Designing a nanobody against a mycobacterial nuclear transport factor 2 family protein

A surface that mixes acidic side chains, polar amides and hydrophobic patches poses a chemical problem: a binder must cover the oily parts while finding partners for the polar groups it takes out of water. Here that surface spans helices, strands and loops of a nuclear transport factor 2 family protein from Mycobacterium, and the binder is a nanobody (VHH). All structures and binding effects are computed predictions, not measurements.

The target, possibly a single domain of the protein: MPQTAADPPKSDEDQIREVLSGVVEAYNNADFNKYVSYFCPSERSGLGDVSQLRQNRSDTGRLSFDDISIDVTGDTAKVTATATVENEDEPDTQTVDFVKEDGRWMMLLFEDKCSA

The starting nanobody: EVQLVESGGGLVQPGGSLRLSCAASGFTRSYKYMSWVRQAPGKGLEWIGRINPFGIIKYNPSLKSLVTISRDNSKNTLYLQMNSLRAEDTATYYCARNDDDDSRSSDLDADYWGQGTTVTVSS

The predicted pose of the binder on its target:
Amino acid sequence: MPQTAADPPKSDEDQIREVLSGVVEAYNNADFNKYVSYFCPSERSGLGDVSQLRQNRSDTGRLSFDDISIDVTGDTAKVTATATVENEDEPDTQTVDFVKEDGRWMMLLFEDKCSA
Amino acid sequence: EVQLVESGGGLVQPGGSLRLSCAASGFTRSYKYMSWVRQAPGKGLEWIGRINPFGIIKYNPSLKSLVTISRDNSKNTLYLQMNSLRAEDTATYYCARNDDDDSRSSDLDADYWGQGTTVTVSS
């Protein structure tokens, strides 16, 4: 099959990496609307408001992820990453879930199901 | 030995503010899921909010306008700032920690609990 467009189609892994990059950028800029948009709908009501996001961002300093490993299974993925924040000494490595719904990968962090 | 010790409770007037502390000691990892939970006299446990290892915080939507969770890694301490307190906020406030890697455990599931600190909101 011929390739089309300037870029190849993005894999699920590439899409998930873009979501991770997006959530980090939104957190670091305290851009609440973008920040919540990267989470599953079930998560959004619990993520607070812009003033709480600003407080969290101020408390932690800038966030970055390293050593990202992505294990995709159909419309779910397990993502292991090492998080570092400026104001804390210890990086922490954690595995979090992503779910693809309606062609879009989103974080599922605290809830059992992605849809509300 | 691992411990969670809450402090900062006391008597406060309606409309007042209070900052509770939870000092953690003896844990081999600095961060896991940490929570604030409260219990009013004669009532069940009510989850307030939870911070995950990445520093992301989820709040109980009914309480989110009253509280702010924060932490100070250099003191291994979790904080609960409470503002505009009402008599119905009178409760014992507990700090809790879950070392399980399953982030979707019940909001009231925890491996370790503190002893609690009592807040009384009264004229």
């Amino acid at each position: 099959m011929p390739q089309t467009a300037a870029d190849p189609p993005k894999s699920d892994e590439d899409q998930i990496r873009e979501v991770l990059s997006g959530v980090v950028e939104a957190y670091n800029n305290a851009d609440f609307n973008k920040y919540v948009s990267y989470f599953c709908p079930s998560e959004r009501s619990g993520l607070g408001d812009v003033s709480q996001l600003r407080q969290n961002r101020s408390d932690t300093g800038r966030l970055s992820f390293d050593d990202i490993s992505i294990d995709v299974t159909g419309d779910t993925a397990k993502v292991t990453a090492t998080a570092t924040v400026e104001n804390e000494d210890e990086p922490d490595t954690q595995t979090v879930d992503f779910v693809k719904e309606d062609g879009r990968w989103m974080m599922l962090l605290f809830e059992d199901k992605c849809s509300a | 030995e691992v411990q969670l010790v809450e402090s900062g409770g006391g008597l406060v007037q309606p409309g007042g503010s209070l900052r509770l502390s939870c000092a953690a000691s003896g844990f081999t990892r600095s961060y896991k899921y940490m929570s604030w939970v409260r219990q009013a006299p004669g009532k069940g446990l009510e989850w307030i909010g939870r911070i995950n290892p990445f520093g992301i915080i989820k709040y109980n939507p009914s309480l989110k306008s009253l509280v702010t969770i924060s932490r100070d890694n250099s003191k291994n301490t979790l904080y609960l700032q409470m503002n505009s307190l009402r008599a119905e906020d009178t409760a014992t406030y507990y700090c809790a920690r879950n070392d399980d890697d399953d982030s979707r455990s019940s909001d009231l599931d925890a491996d370790y609990w503190g002893q609690g600190t009592t807040v009384t909101v009264s004229s």

Numbering runs sequentially along each chain and follows no antibody scheme. Mutations are always in the nanobody, whose binding loops are CDR1, CDR2 and CDR3. Each candidate is built on, and compared with, the parent sequence, meaning the best design so far.

What does R29P do in CDR1, where Arg29 only grazes the target's Glu90?

Prediction: The candidate is a poorer predicted binder, and Arg29 stays. No reliable binding pose emerges. So faint a contact hardly explains the loss, but proline may restrict the loop's backbone unfavorably.

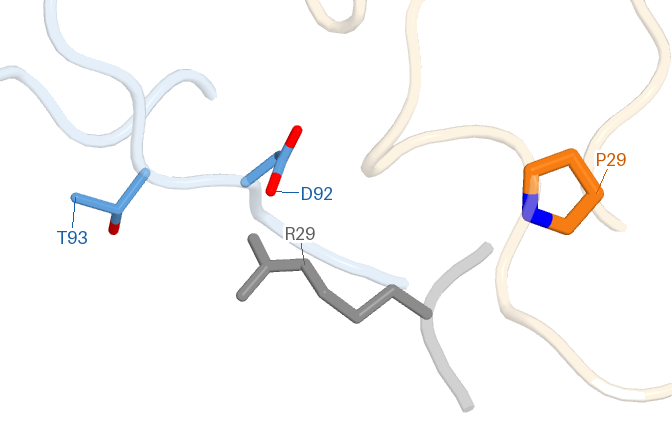
R29P laid onto the parent's pose near target Asp92 and Thr93, with the old side chain gray, the new one orange and target residues blue. Only one of the repeated predictions is pictured each time, with dashes for its possible hydrogen bonds; the description keeps to bonds found in a majority of the models.

What follows from K32N+Y33S+P53N? In CDR1, Lys32 brushes target Gln94 and Tyr33 rests on target Phe110, while Pro53 in CDR2 lies against the target's strand residues Asp92 and Gln94.

Prediction: Predicted binding is essentially unchanged, and the parent sequence is kept. Asn32 and Ser33 make no lasting contact, Asn53 touches the same residues as proline, and the binder's Arg104 picks up target Leu109. Opposing effects could be hidden in the combination.

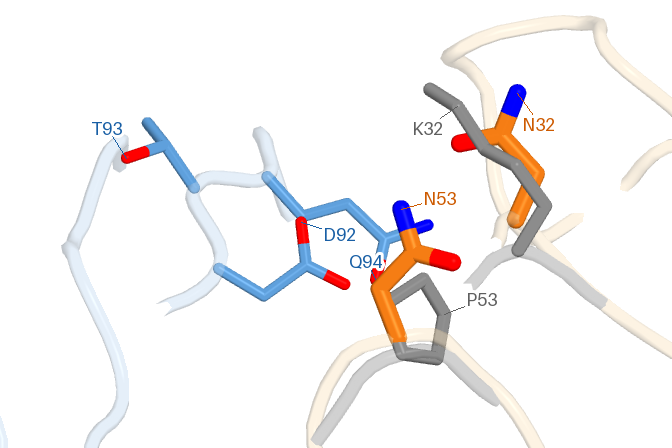
P53N and K32N beside target Asp92, Thr93 and Gln94.

How does P53K fare, putting a positive charge where proline meets target Asp92 and Gln94?

Prediction: It comes out level in the prediction and is not adopted. Lys53 forms a salt bridge with target Glu88 and still touches Asp92, but leaves Gln94, and the binder's Ile56 loses target Phe110. The new charge pair may only offset the lost packing.

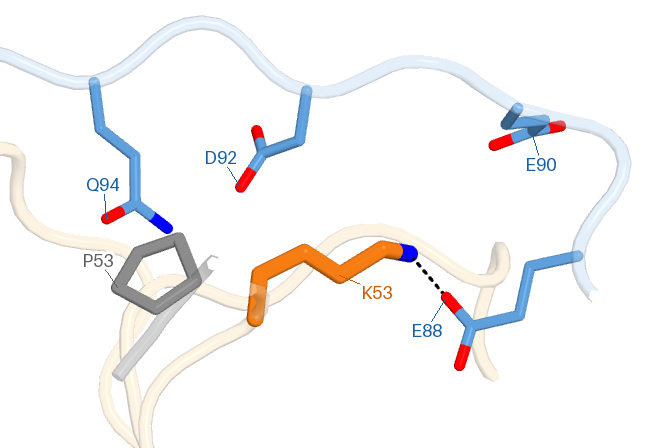
P53K with target Glu88, Glu90, Asp92 and Gln94.

What about Y59S in CDR2? Tyr59 makes a backbone-to-backbone hydrogen bond with target Gly46 and leans on target Gln52, both in helices.

Prediction: The predicted effect is negative, so tyrosine remains. The complex cannot be modelled with confidence. Serine has the same backbone groups, which suggests that the large side chain helps seat this segment.

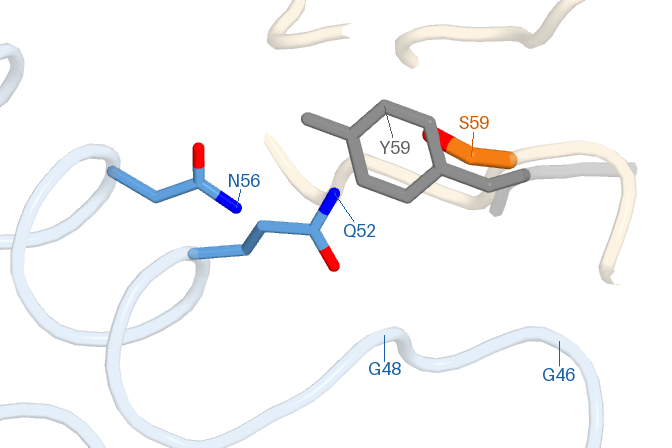
Y59S laid onto the parent's pose, with target Gly46, Gly48, Gln52 and Asn56.

What is the effect of F54L+K58I+D107Y? In CDR2, Phe54 contacts target Phe65, Ala83 and Gln94, while Lys58 lies against target Gly46 and Phe110 and forms a salt bridge with Glu111. Asp107 in CDR3 has no stable partner on the target.

Prediction: This is a predicted gain, and all three mutations enter the parent sequence. Leu54 touches target Leu63 and Ala83, Ile58 touches target Gly46 and Leu109, and Tyr107 remains unengaged. The binder's Ile56 loses target Phe110. Aliphatic side chains may suit these hydrophobic patches, but this candidate cannot assign the credit.

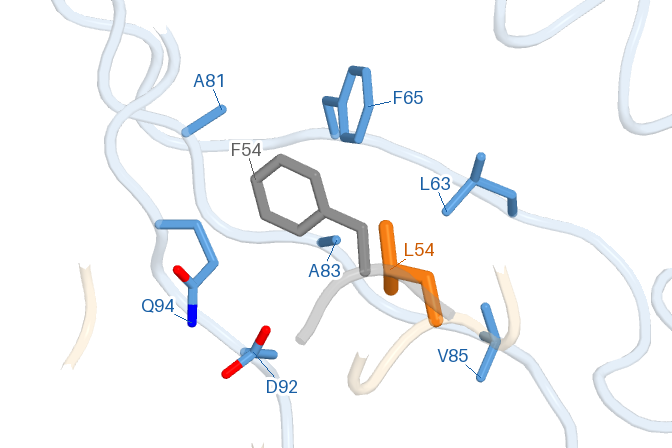
F54L among target residues including Leu63, Phe65, Ala83 and Gln94.

What does P53N do alone in this parent sequence, where Pro53 touches only target Asp92?

Prediction: The candidate is a far better predicted binder and becomes the parent sequence. Asn53 lies against target Gln94 and hydrogen-bonds to it. The binder's Leu54 also reaches target Val96, and Arg104 bonds to the backbone of target Leu108. Pairing two amides plausibly settles CDR2 against the strand. The same mutation brought no gain alongside K32N+Y33S in the starting nanobody, so its value appears to depend on context.

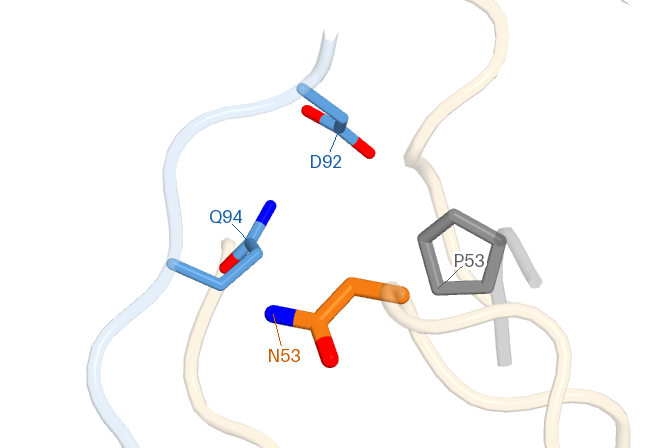
P53N beside target Asp92 and Gln94.

What happens with I58K, which restores lysine where Ile58 now rests on target Phe110?

Prediction: It comes out far behind in the prediction, and Ile58 is retained. Lys58 forms salt bridges with target Glu43 and Glu111 and touches Gly46 and Phe110. However, the binder's Leu54 loses target Val96, and framework residues Thr68 and Ser70 lose target Gln55. Exposed salt bridges are often worth little, and isoleucine seems to support a better fit across the interface.

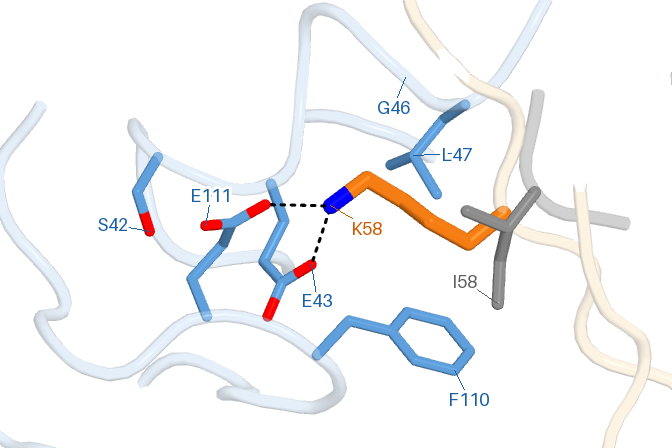
I58K with target residues including Glu43, Gly46, Phe110 and Glu111.

How does Y31Q+Y59L+R104I compare? Tyr31 in CDR1 has no lasting contact, and Tyr59 meets target Gly46 and Gln52. Arg104 in CDR3 forms a salt bridge with target Asp97, bonds to the backbones of Leu108 and Glu111, and rests on Phe110.

Prediction: The predicted loss is large, and none of these mutations is kept. Gln31 skims target Asp92 and Gln94, Leu59 keeps the backbone bond but loses target Gln52, and Ile104 merely touches target Asp97. The nanobody shifts, gaining contacts with target Asp92 and Ala83 but losing Val96 and hydrogen bonds to Asn56 and Gln52. Removing arginine's polar network is a likely contributor, though the mutations are not separated here.

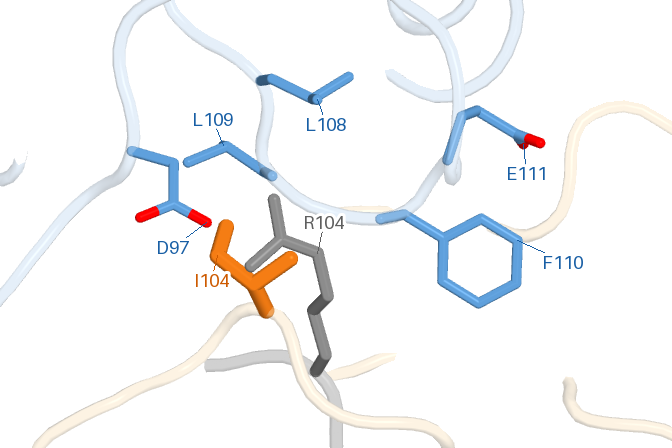
R104I with target Asp97, Leu108, Leu109, Phe110 and Glu111.

What comes of S105G, at a CDR3 serine with no stable target contact?

Prediction: The predicted effect is neutral, so Ser105 stays. In a shifted pose, Gly105 makes a backbone-to-backbone hydrogen bond with target Phe110, Lys32 reaches target Thr95, and Tyr33 reaches target Leu109 and Phe110. Contacts with the target's helix residues Gln55 and Asn56 are lost, apparently balancing these additions.

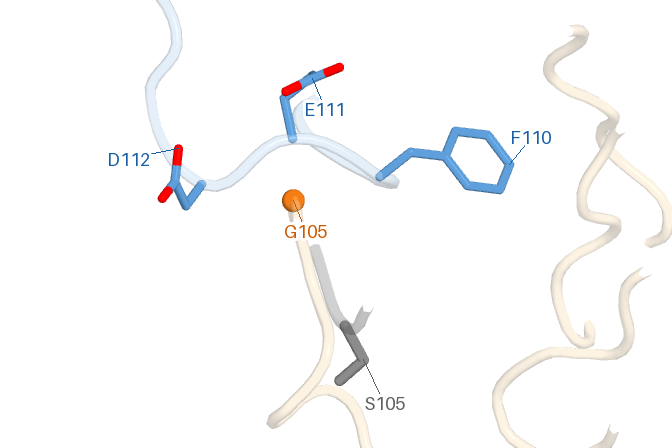
S105G with the parent laid onto the new pose, near target Phe110, Glu111 and Asp112.

Where does L54R+I58L+Y59V lead? Leu54 lies against target Gln94, Val96 and Leu109, Ile58 against target Phe110, and Tyr59 meets target Gly46 and Gln52.

Prediction: This far poorer predicted binder is set aside. It has no dependable pose from which to read contacts. A charge in leucine's largely hydrophobic surroundings could be costly, as could removing the tyrosine ring, but no single mutation can be blamed.

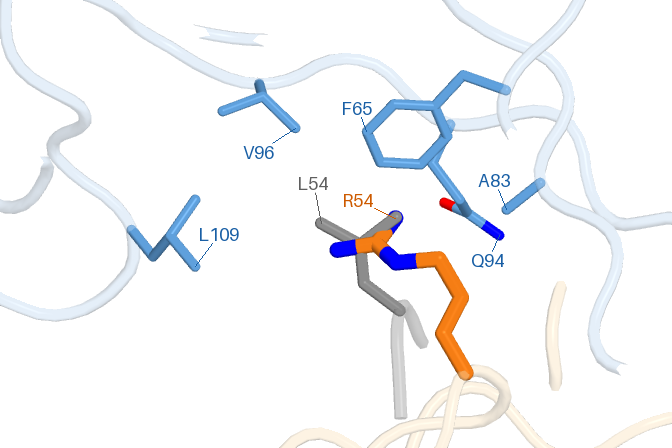
L54R laid onto the parent's pose, with target Phe65, Ala83, Gln94, Val96 and Leu109.

What does R104T do by itself, replacing the arginine that engages target Asp97, Leu108, Phe110 and Glu111?

Prediction: The predicted effect is strongly negative, and Arg104 remains. Thr104 only brushes target Asp112. The pose moves, and despite fresh packing elsewhere, the binder's Asn53 loses its bond to target Gln94 and Leu54 loses target Val96. Like isoleucine, threonine presumably lacks the reach and charge to link an acid with nearby backbone groups.

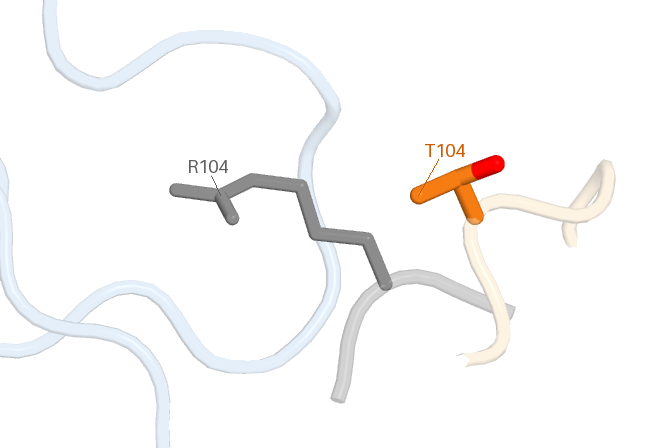
R104T with the parent laid onto the new pose and no target residue close enough to be drawn.

How does I57A fare, at a CDR2 isoleucine that leans on the target's helix residue Asn56?

Prediction: A large predicted loss leaves the parent sequence as it is. Ala57 scarcely reaches Asn56. The binder's Asn53 trades target Gln94 for Asp92, Leu54 trades target Val96 for Ala83, and Lys32 gains a bond to target Thr93. Isoleucine's bulk may brace CDR2 so that its neighbors meet their partners.

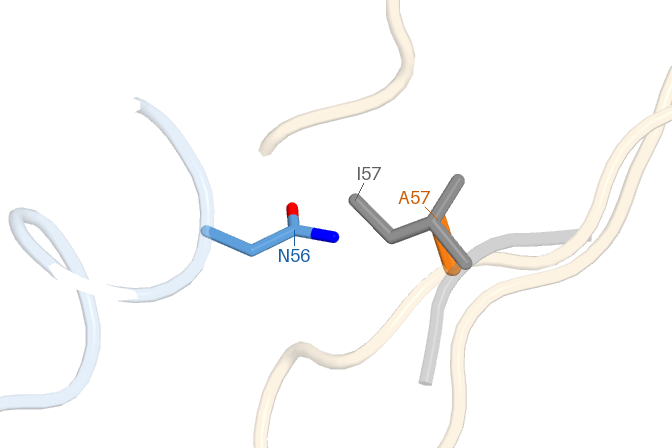
I57A beside target Asn56.

What about N53H, at the asparagine that touches and hydrogen-bonds to target Gln94?

Prediction: Histidine comes out far behind in the prediction and is dropped. In a shifted pose, His53 bonds to the backbone of target Glu90 and touches Asp92. The binder's Leu54 moves from target Val96 to Val85 and Asp92, while Ile56 and Ile58 lose target Phe39 and Phe110, respectively. The rigid ring may draw CDR2 away from its hydrophobic contacts.

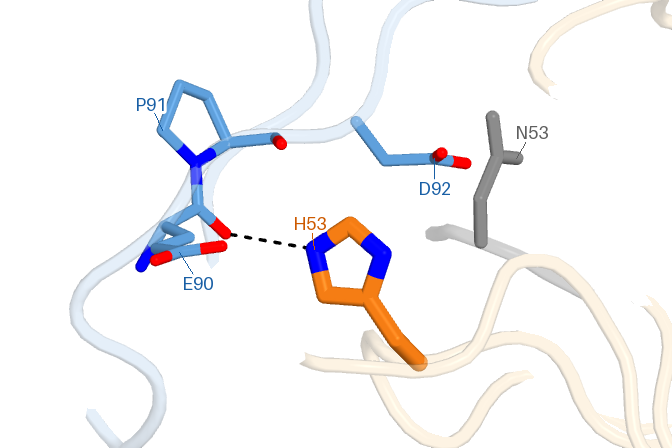
N53H with the parent laid onto the new pose, near target Glu90, Pro91 and Asp92.

What is the effect of Y59R, placing a long, charged side chain where tyrosine meets target Gly46 and Gln52?

Prediction: The result is a much poorer predicted binder, and Tyr59 is kept. No trustworthy pose is found. Together with Y59S, this suggests that the aromatic ring supplies something that neither a hydroxyl nor length alone replaces.

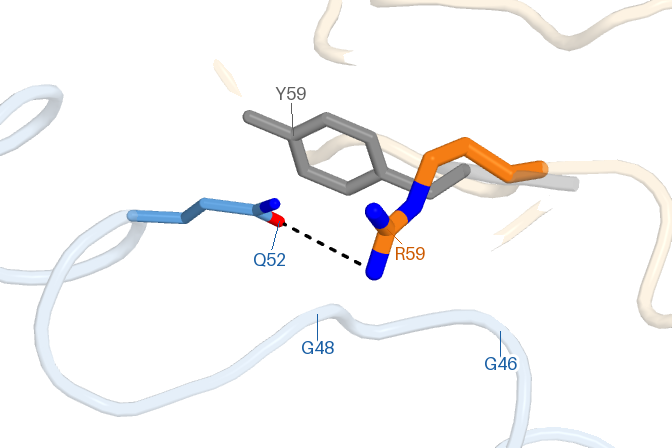
Y59R with target Gly46, Gly48 and Gln52.

What happens with G55A in CDR2, where the glycine backbone hydrogen-bonds to target Asn56?

Prediction: The candidate comes out ahead in the prediction, and Ala55 joins the parent sequence. The same backbone bond persists, so the contacts do not explain the gain. Alanine may limit the loop's flexibility and favor its bound shape.

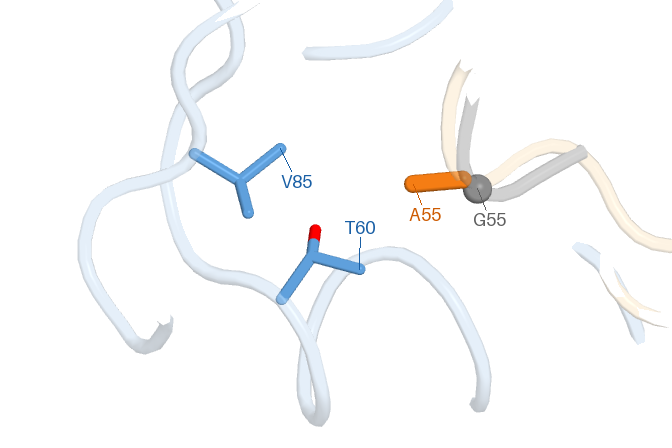
G55A near target Thr60 and Val85.

How does N53L compare, exchanging the amide that bonds to target Gln94 for a nonpolar side chain of similar shape?

Prediction: Predicted binding is about the same, and Asn53 stays. Leu53 lies against target Gln94, Val96 and Leu109. Wider hydrophobic contact probably compensates for the missing hydrogen bond, so fit against this strand may matter more than polarity.

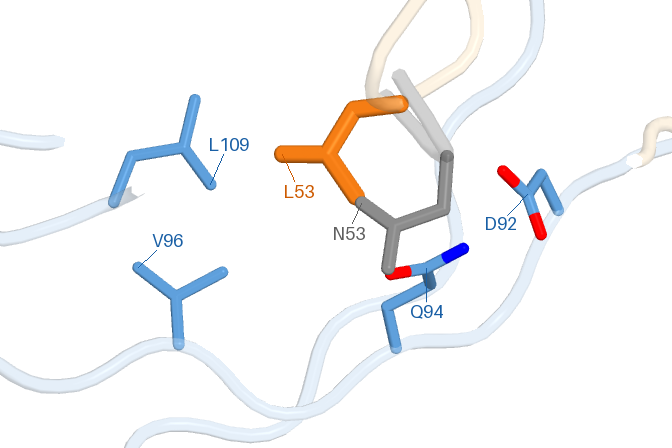
N53L with target Asp92, Gln94, Val96 and Leu109.

The best design overall carries P53N+F54L+G55A+K58I+D107Y. It is a far better predicted binder than the starting nanobody, and its interface is modelled with confidence.

Its sequence: EVQLVESGGGLVQPGGSLRLSCAASGFTRSYKYMSWVRQAPGKGLEWIGRINNLAIIIYNPSLKSLVTISRDNSKNTLYLQMNSLRAEDTATYYCARNDDDDSRSSYLDADYWGQGTTVTVSS

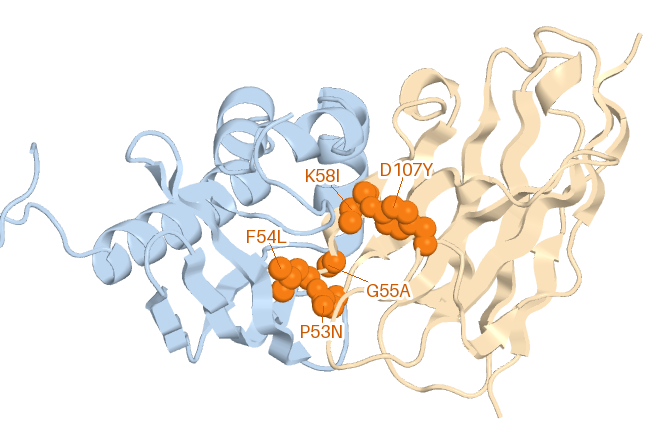
The whole final complex, with the target pale blue, the binder pale orange and side chains that differ from the start as orange spheres.

The predictions favor an interface carried by the binder's CDR2. Position 53 suits asparagine or leucine lying against target Gln94, and position 55 prefers alanine to glycine. Ile56 covers target Phe39 and Leu109, Ile57 supplies bulk against target Asn56, and Ile58 gives a hydrophobic partner to target Phe110. Tyrosine is favored at 59, beside target Gly46 and Gln52. Leu54 and Tyr107 are never tested alone, so their own worth is uncertain.

In CDR3, the predictions favor the long, positive Arg104 for target Asp97 and the nearby loop backbone. In the final model, the binder's Arg29, Lys32 and Arg71 also pair with target Glu90, Asp92 and Glu88, respectively, and framework residues line the target's helical surface.

The predictions argue against proline at binder position 29, histidine at 53, alanine at 57, lysine at 58, and the tested replacements of Tyr59 and Arg104. On this target, a new salt bridge or hydrogen bond brings no predicted gain when it comes at the expense of packing by other CDR2 residues.